Fitting a minibinder to a DUF4186 protein

A methionine sat between a proline and an arginine in a loop of the target, a DUF4186 domain-containing protein from Eubacteriales. That loop and a nearby helix bearing a phenylalanine formed much of the site for a 93-residue minibinder, which faced them with its third and fourth helices. All structures and binding outcomes here came from computation, not measurement.

Target sequence: MIRLKDNIEDLLDSLSKSKFRGSFHLNKKMKDYVKEKGFDKIKLDARDLITKRIAPENPNNDGKQTPMRQVHPVFIAQHATGCCCRGCLERIHGIKKGHELSSEEIDYVVNTLMLWIQRKMSKD

Starting binder: QEYLKIYKEVLKEMGIKNYEEIVKKVENASAGKSLKVLMEVYSNLGEESKLPEDILSKIEELFMKAGDLYDKGKLTDKEFEKILKKIKKLLNQ

Here is the predicted structure of the unmutated complex.
Amino acid sequence: MIRLKDNIEDLLDSLSKSKFRGSFHLNKKMKDYVKEKGFDKIKLDARDLITKRIAPENPNNDGKQTPMRQVHPVFIAQHATGCCCRGCLERIHGIKKGHELSSEEIDYVVNTLMLWIQRKMSKD
Amino acid sequence: QEYLKIYKEVLKEMGIKNYEEIVKKVENASAGKSLKVLMEVYSNLGEESKLPEDILSKIEELFMKAGDLYDKGKLTDKEFEKILKKIKKLLNQ
Repeated sequence: MIRLKDNIEDLLDSLSKSKFRGSFHLNKKMKDYVKEKGFDKIKLDARDLITKRIAPENPNNDGKQTPMRQVHPVFIAQHATGCCCRGCLERIHGIKKGHELSSEEIDYVVNTLMLWIQRKMSKD
Repeated sequence: QEYLKIYKEVLKEMGIKNYEEIVKKVENASAGKSLKVLMEVYSNLGEESKLPEDILSKIEELFMKAGDLYDKGKLTDKEFEKILKKIKKLLNQ
């Protein structure tokens, strides 16, 4: 059984070395948005977006994938961390398909996204 | 690099005004680097695209496919060209 990752920092370090996942970043507009809204607001957005778009047992989102366009920092974080779809959650994080995400699983995903965003805001 | 003509066409159809500058940046690059440059340009379109969201989602699935091939060391020029042709077809809808 695969449990929620104990060390999200090690996971993010590994993902940063992936040729594909490591290429995601926040552009200036997205960084300015994070600064304007503050991390607490971005975390609320992350929870709302994950709860609505990813958490359902069978998310359909009207056939829409998690956007890759720089329109919200959370979407970019989802692609960079493998939280962009239920298949990626299973493959990268060990969170199985076939159930609605629990509050603990949502917390884990939100914390993973926020750690990635915080790292991108503190580094360049 | 066989894909450069279709790559340029994709940039133009995305509405990228400086497409010739971008093509010059990648003219001697690997398919992987060319993919990353294209995805960066695409990502910076933001909310300005007039294409339906389902079309954008399909284009993004093709970017994910190319990215997976890239991570596996299997993104050849020919595979990238095939993906670019599919993207171009979607952009023309």

Each mutant was made from the baseline, the best design up to that point, and compared with it. Substitutions always refer to the binder.

1. The p.Glu60Arg/p.Asp71His mutant was built from the starting design and was predicted to be a far weaker binder. In the fourth helix, Glu60 had lain against the target's Pro67 and Met68, hydrogen-bonded to the Met68 backbone and formed a salt bridge with Arg69. Asp71 had bonded to the target's Ser18 and the backbone of Lys19 and Phe20. The mutant had no reliable docked position. Charge repulsion at 60 or lost hydrogen bonds at 71 could each have been responsible.

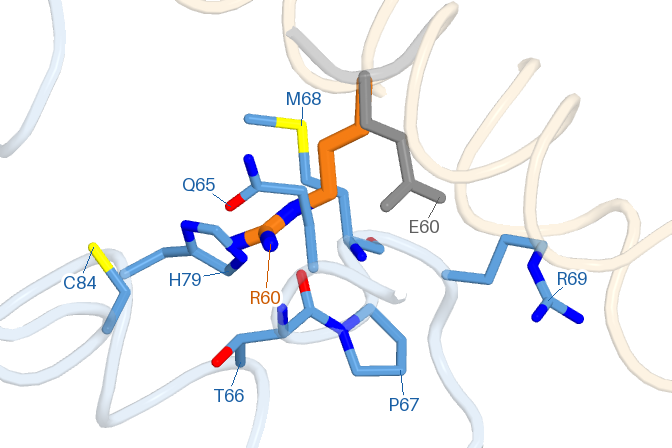
The p.Glu60Arg substitution overlaid on the earlier pose near target Pro67, Met68 and Arg69, with the old side chain gray, the new one orange and target residues blue. These views use one predicted model apiece and draw its polar contacts as dashes; a bond that most other predictions lack is treated as absent in the text.

2. With p.Lys36Tyr in place, the binder was predicted to underperform the baseline. Lys36, in the third helix, had rested on the target's Ser23. Tyrosine kept that contact, reached the target's Lys19 and hydrogen-bonded to its backbone. These added contacts did not explain the decline.

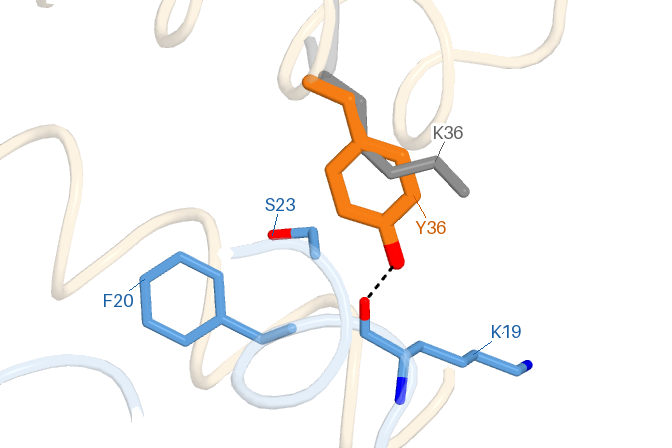
The p.Lys36Tyr substitution beside target Lys19, Phe20 and Ser23.

3. With p.Glu60Ala, modelled binding came out weaker than for the baseline. Alanine still touched the target's Met68 but gave up Pro67, the backbone hydrogen bond and the salt bridge. Binder Lys36 gained a bond to the target's Lys19 backbone, while Glu40 lost its bond to His25, and Tyr42 and Glu47 came away from Arg69 and Val71. A methyl group was apparently too little to secure the target's loop.

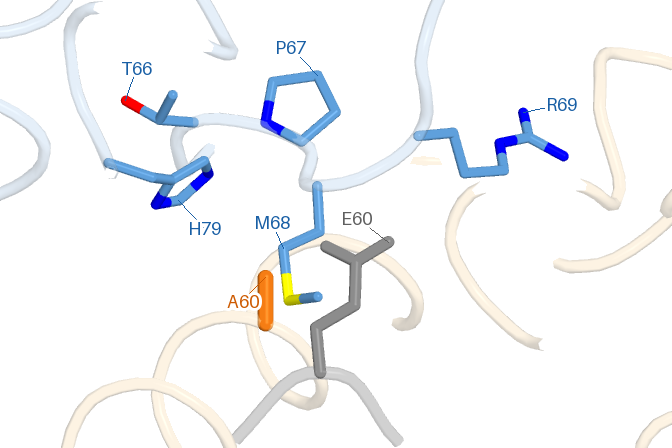
The p.Glu60Ala substitution beside target Pro67, Met68 and Arg69.

4. Introducing p.Tyr42Asp was predicted to lower binding sharply. Tyr42, in the third helix, had leaned on the target's Arg69, and with aspartate no dependable complex emerged. An acid might seem a natural partner for arginine, but the broad ring probably offered a surface that a short carboxylate could not, and may also have supported the binder's fold.

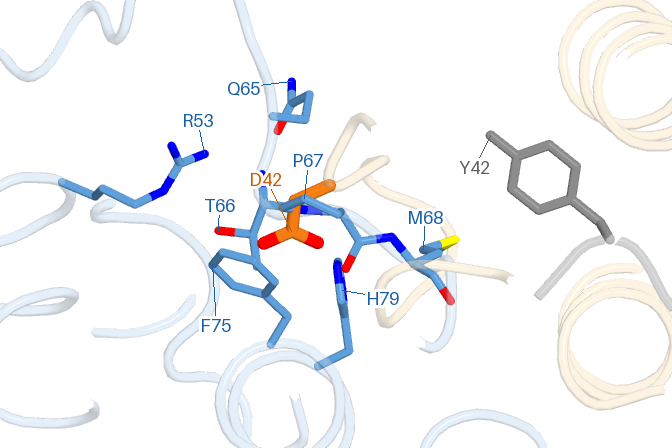
The p.Tyr42Asp substitution overlaid on the earlier pose near target Gln65, Pro67 and Met68.

5. The p.Ser57Thr/p.Glu60Gln mutant was computed to be neither stronger nor weaker than the baseline, which stayed in place. The binder shifted on the target. Thr57 lost serine's contact with the target's Gln65, while Gln60 took up that residue and bonded to the Thr66 backbone. Binder Tyr42 left Arg69, and Ser43 met Met68. The charge at 60 thus seemed dispensable in this pose, where a neutral side chain of similar length could still bond to the loop.

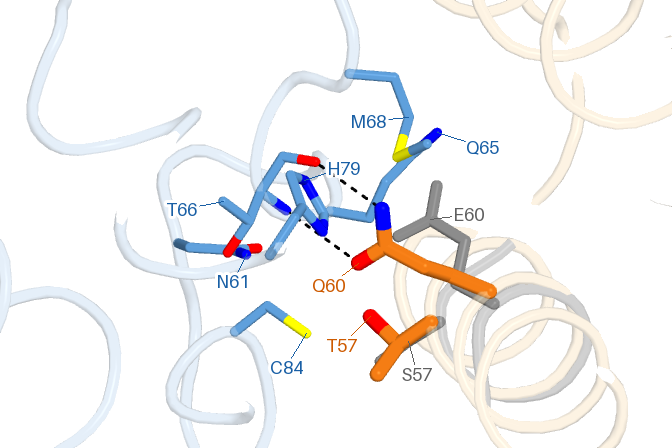
The p.Ser57Thr/p.Glu60Gln substitutions near target Gln65, Thr66 and Met68, with the old binder overlaid on the new pose.

6. With p.Glu60Pro/p.Asp71Ser in place, the binder was predicted to fall far short of the baseline. It found no convincing pose to replace the bonds that Glu60 and Asp71 had made to the target's backbone. Proline tends to disrupt a helix, and serine lacks aspartate's charge and reach. Either could have accounted for the result.

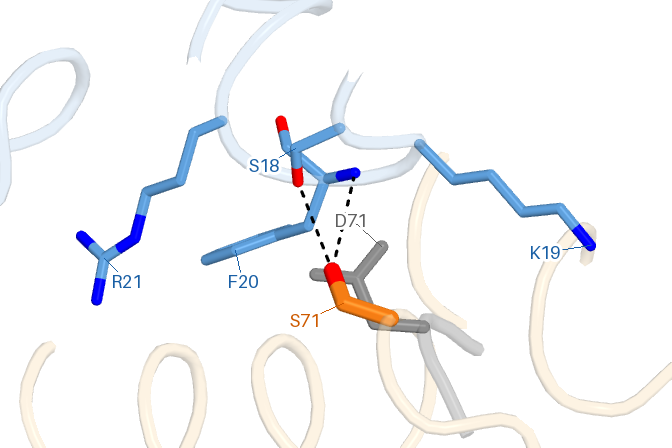
The p.Asp71Ser substitution beside target Ser18, Lys19 and Phe20.

7. With p.Val41Ser/p.Leu56Ser, predicted binding came out stronger, and this mutant became the baseline. Position 41, in the third helix, had no lasting target contact in either form. In the fourth helix, Leu56 had pressed against the target's Arg69, which Ser56 only grazed. Binder Ser49 now met Arg69, and Ser43 gained hydrogen bonds to the target's Gln70 and Met68 backbone, although Glu53 lost its salt bridge to Arg69. Smaller side chains may have let the target's loop settle better, but neither substitution was tested alone.

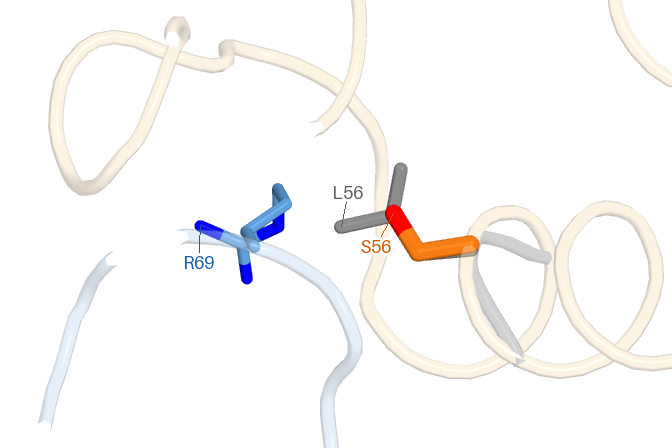
The p.Leu56Ser substitution beside target Arg69.

8. Introducing p.Glu61Tyr was predicted to weaken binding greatly. In the new baseline, Glu61 of the fourth helix only brushed the target's Gln65, yet the tyrosine mutant could not be placed on the target with any certainty. The loss of so light a contact did not explain so large an effect.

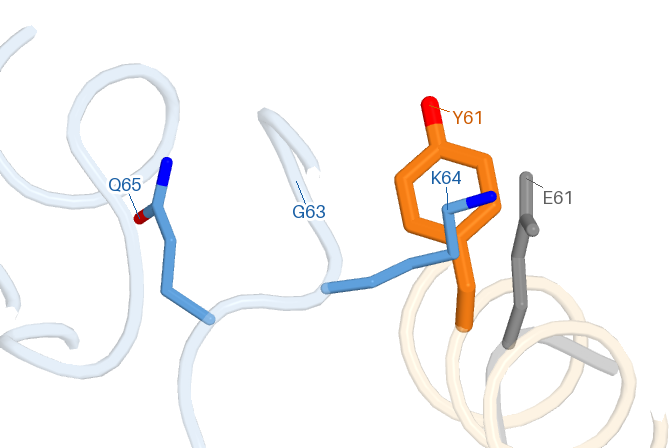
The p.Glu61Tyr substitution beside target Gly63, Lys64 and Gln65.

9. The p.Phe63Leu mutant was modelled as a weaker binder than the baseline. Both side chains reached from the fourth helix to the target's Met68. Binder Met39 also gained contact with Met68, while Ser49 lost Arg69. Methionine often sits well against aromatic rings, so the smaller leucine may have been a poorer partner despite keeping the contact.

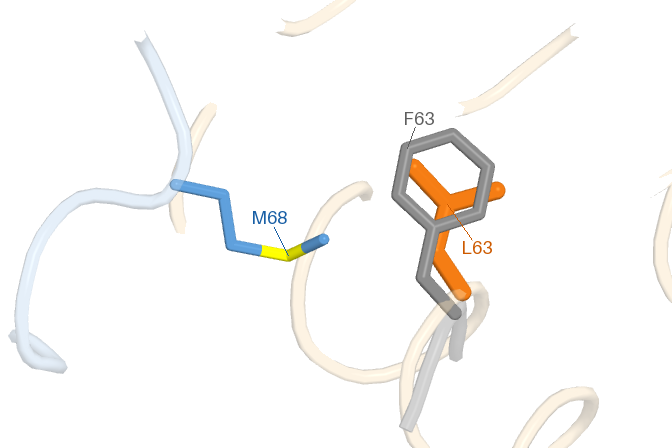
The p.Phe63Leu substitution beside target Met68.

10. With p.Glu61Ala in place, the binder was predicted to do far worse than the baseline. Alanine skimmed the target's Gln65 much as glutamate had, and binder Met39 gained contact with Met68, so the contacts again offered no explanation. Since both a large and a small replacement fared badly, bulk alone was an unlikely cause. The negative charge may have mattered near the target's Lys64.

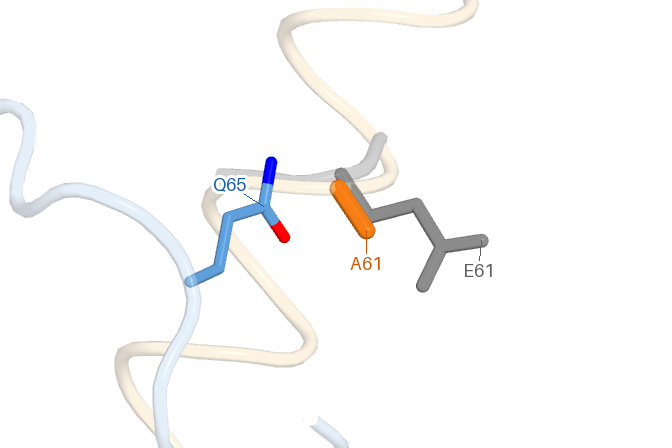
The p.Glu61Ala substitution beside target Gln65.

11. With p.Glu47Asp/p.Met64Ala, computed binding came out weaker than for the baseline. Glu47, in the loop between the binding helices, had touched the target's Val71, and Met64, in the fourth helix, had nestled against Phe20 and Met68. The shorter replacements lost these partners and made only glancing contacts in a shifted pose. Binder Leu35 found Phe20, but Glu40 left His25 and Tyr42 left Arg69. Lost reach at either position could have unseated the binder.

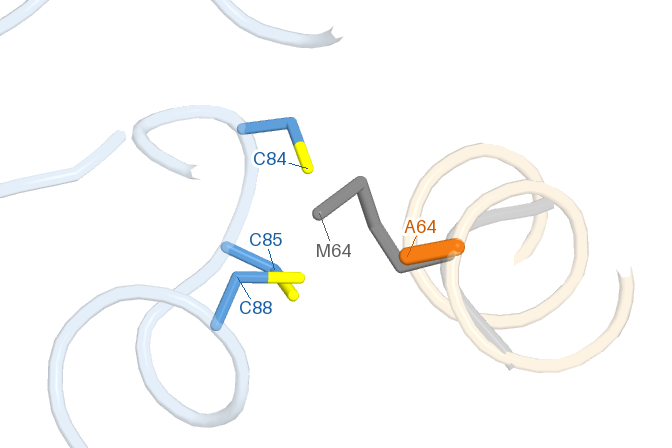
The p.Met64Ala substitution near target Cys84, Cys85 and Cys88, with the old binder overlaid on the new pose.

12. Introducing p.Met64Gln was predicted to raise binding, and the substitution was carried forward. Glutamine stayed against the target's Phe20 but let go of Met68, and binder Glu53 regained its salt bridge with Arg69. Unlike alanine, glutamine preserved most of methionine's length. Its polar tip may have suited surroundings that included the target's Arg21 and Arg91, though it showed no new hydrogen bond.

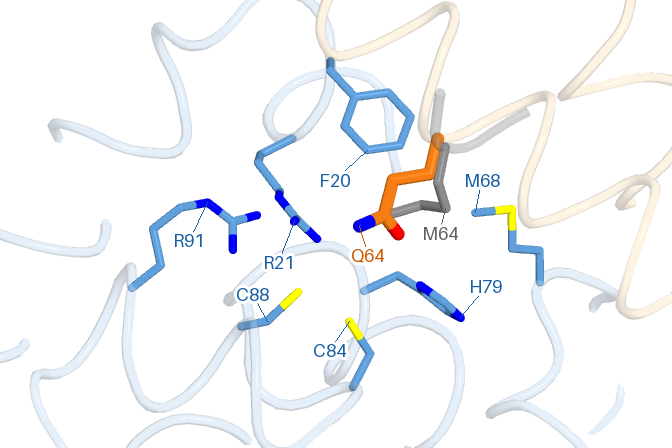
The p.Met64Gln substitution among target Phe20, Arg21, Met68 and Arg91.

13. The p.Ser43Leu/p.Gly67Arg mutant was predicted to be a much weaker binder than the baseline. Ser43, in the third helix, had hydrogen-bonded to the target's Gln70 and Met68 backbone, while Gly67, in the fourth, lay just within reach of Phe20. No credible binding arrangement remained. Leucine removed a bonding hydroxyl, and both substitutions added bulk close to the target, so either might have prevented a close fit.

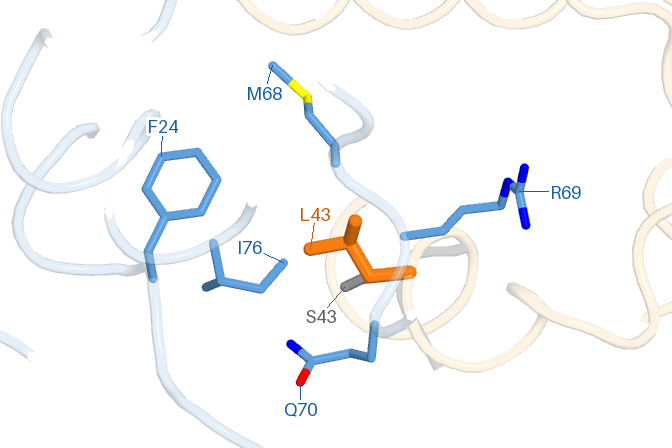
The p.Ser43Leu substitution overlaid on the earlier pose near target Met68, Arg69 and Gln70.

14. With p.Tyr70Trp in place, the binder was predicted to outbind the baseline, and so replaced it. Tyr70, in the fourth helix, had rested on the target's Lys19, whereas tryptophan covered both Lys19 and Phe20. The larger ring system plausibly buried more of the lysine's hydrocarbon stem and the neighbouring ring. The gain came even though binder Met39 lost Phe24 and the Glu53 salt bridge to Arg69 disappeared again.

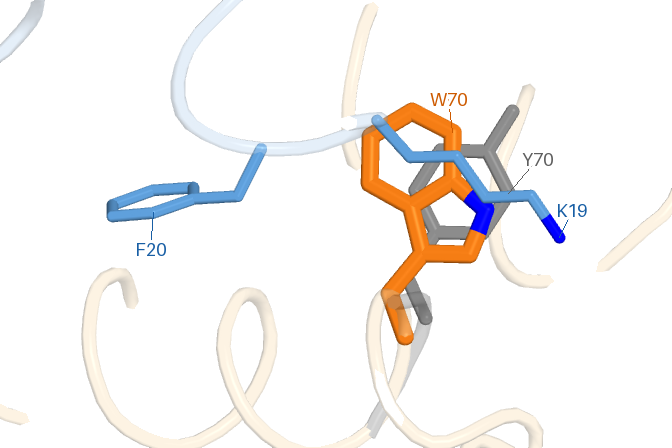
The p.Tyr70Trp substitution beside target Lys19 and Phe20.

15. With p.Met39Leu/p.Trp70Lys, predicted binding came out weaker than for the baseline. In the third helix, Leu39 traded methionine's contact with the target's Phe20 for Phe24 and Met68. Lys70 kept the target's Lys19, bringing like charges together, but also lost Phe20. Uncovering that ring was a plausible cause, though the blame could not be divided between the substitutions.

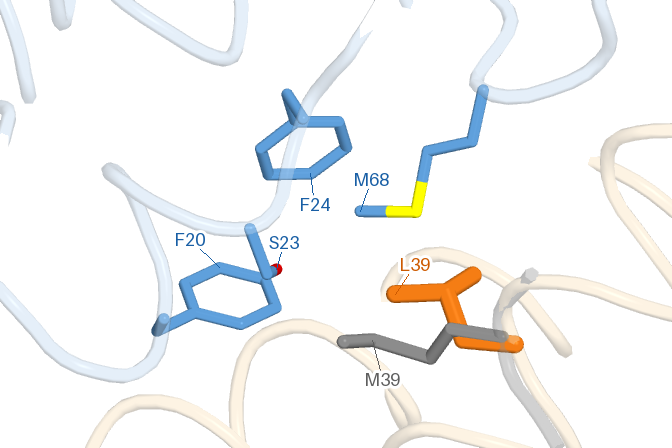
The p.Met39Leu substitution among target Phe20, Phe24 and Met68.

16. Introducing p.Glu47Met was predicted to leave binding about the same, and the baseline was retained. Methionine lay against the target's Val71 just as glutamate had. This loop position seemed to rely more on side-chain length than on charge, which also fitted the shorter aspartate's earlier loss of that contact.

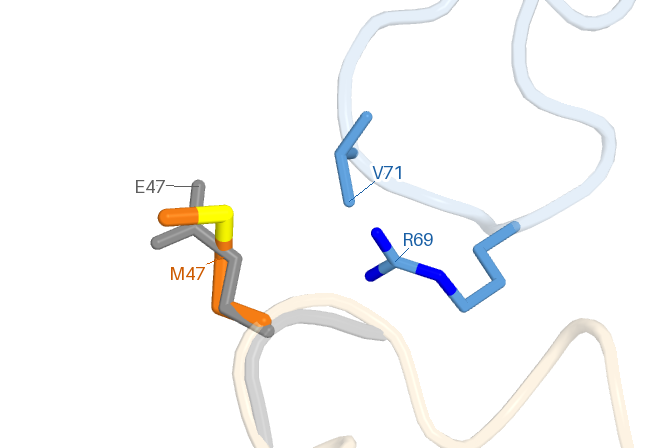
The p.Glu47Met substitution beside target Arg69 and Val71.

17. The p.Glu40Ala mutant was computed to be about as strong as the baseline and was not kept. Glu40, in the third helix, had rested against the target's His25, which alanine scarcely reached. That contact apparently contributed little.

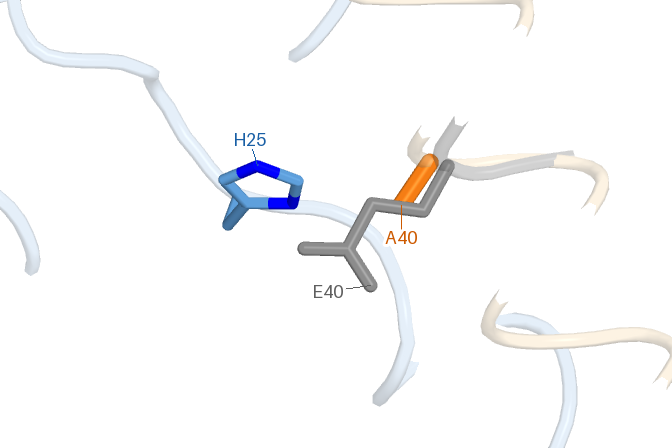
The p.Glu40Ala substitution beside target His25.

The best design overall was mutant 14, carrying p.Val41Ser/p.Leu56Ser/p.Met64Gln/p.Tyr70Trp. It was predicted to bind far better than the starting design, with a confidently modelled interface.

Final binder: QEYLKIYKEVLKEMGIKNYEEIVKKVENASAGKSLKVLMESYSNLGEESKLPEDISSKIEELFQKAGDLWDKGKLTDKEFEKILKKIKKLLNQ

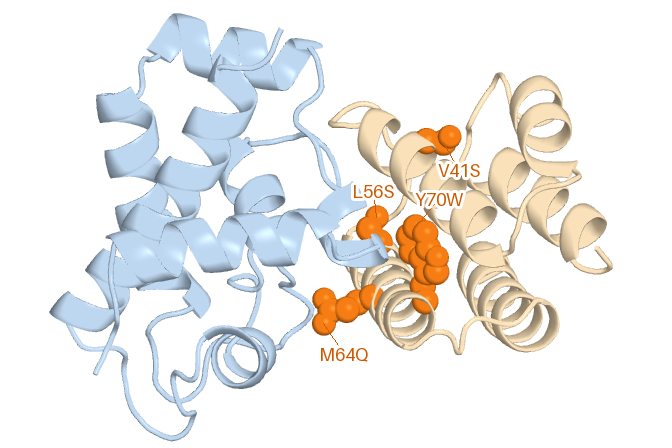
The whole final complex, with the target pale blue, the binder pale orange and the side chains that differ from the start as orange spheres.

The predictions favored a binder that held two parts of this target. Around the target's Lys19 and Phe20, they favored a large aromatic at binder position 70 and glutamine at 64. Met39 and the backbone-binding Asp71 completed that patch, though they were changed only in pairs. Along the target's loop from Gln65 to Val71, they favored aromatics at binder positions 42 and 63, facing Arg69 and Met68, and a glutamate-like hydrogen-bonding side chain at 60. Glutamate at 61 mattered despite its faint contact. Paired changes also supported keeping the small, polar Ser43 and adopting serines at 41 and 56.

Binder positions 40 and 47 tolerated alanine and methionine respectively, and a salt bridge to the target's Arg69 was not required. The predictions argued against tyrosine at 36, aspartate at 42, alanine at 60, leucine at 63 and either tested replacement of Glu61. With less certainty, they also warned against arginine or proline at 60, added bulk at 43 or 67, and changes that uncovered the target's Phe20.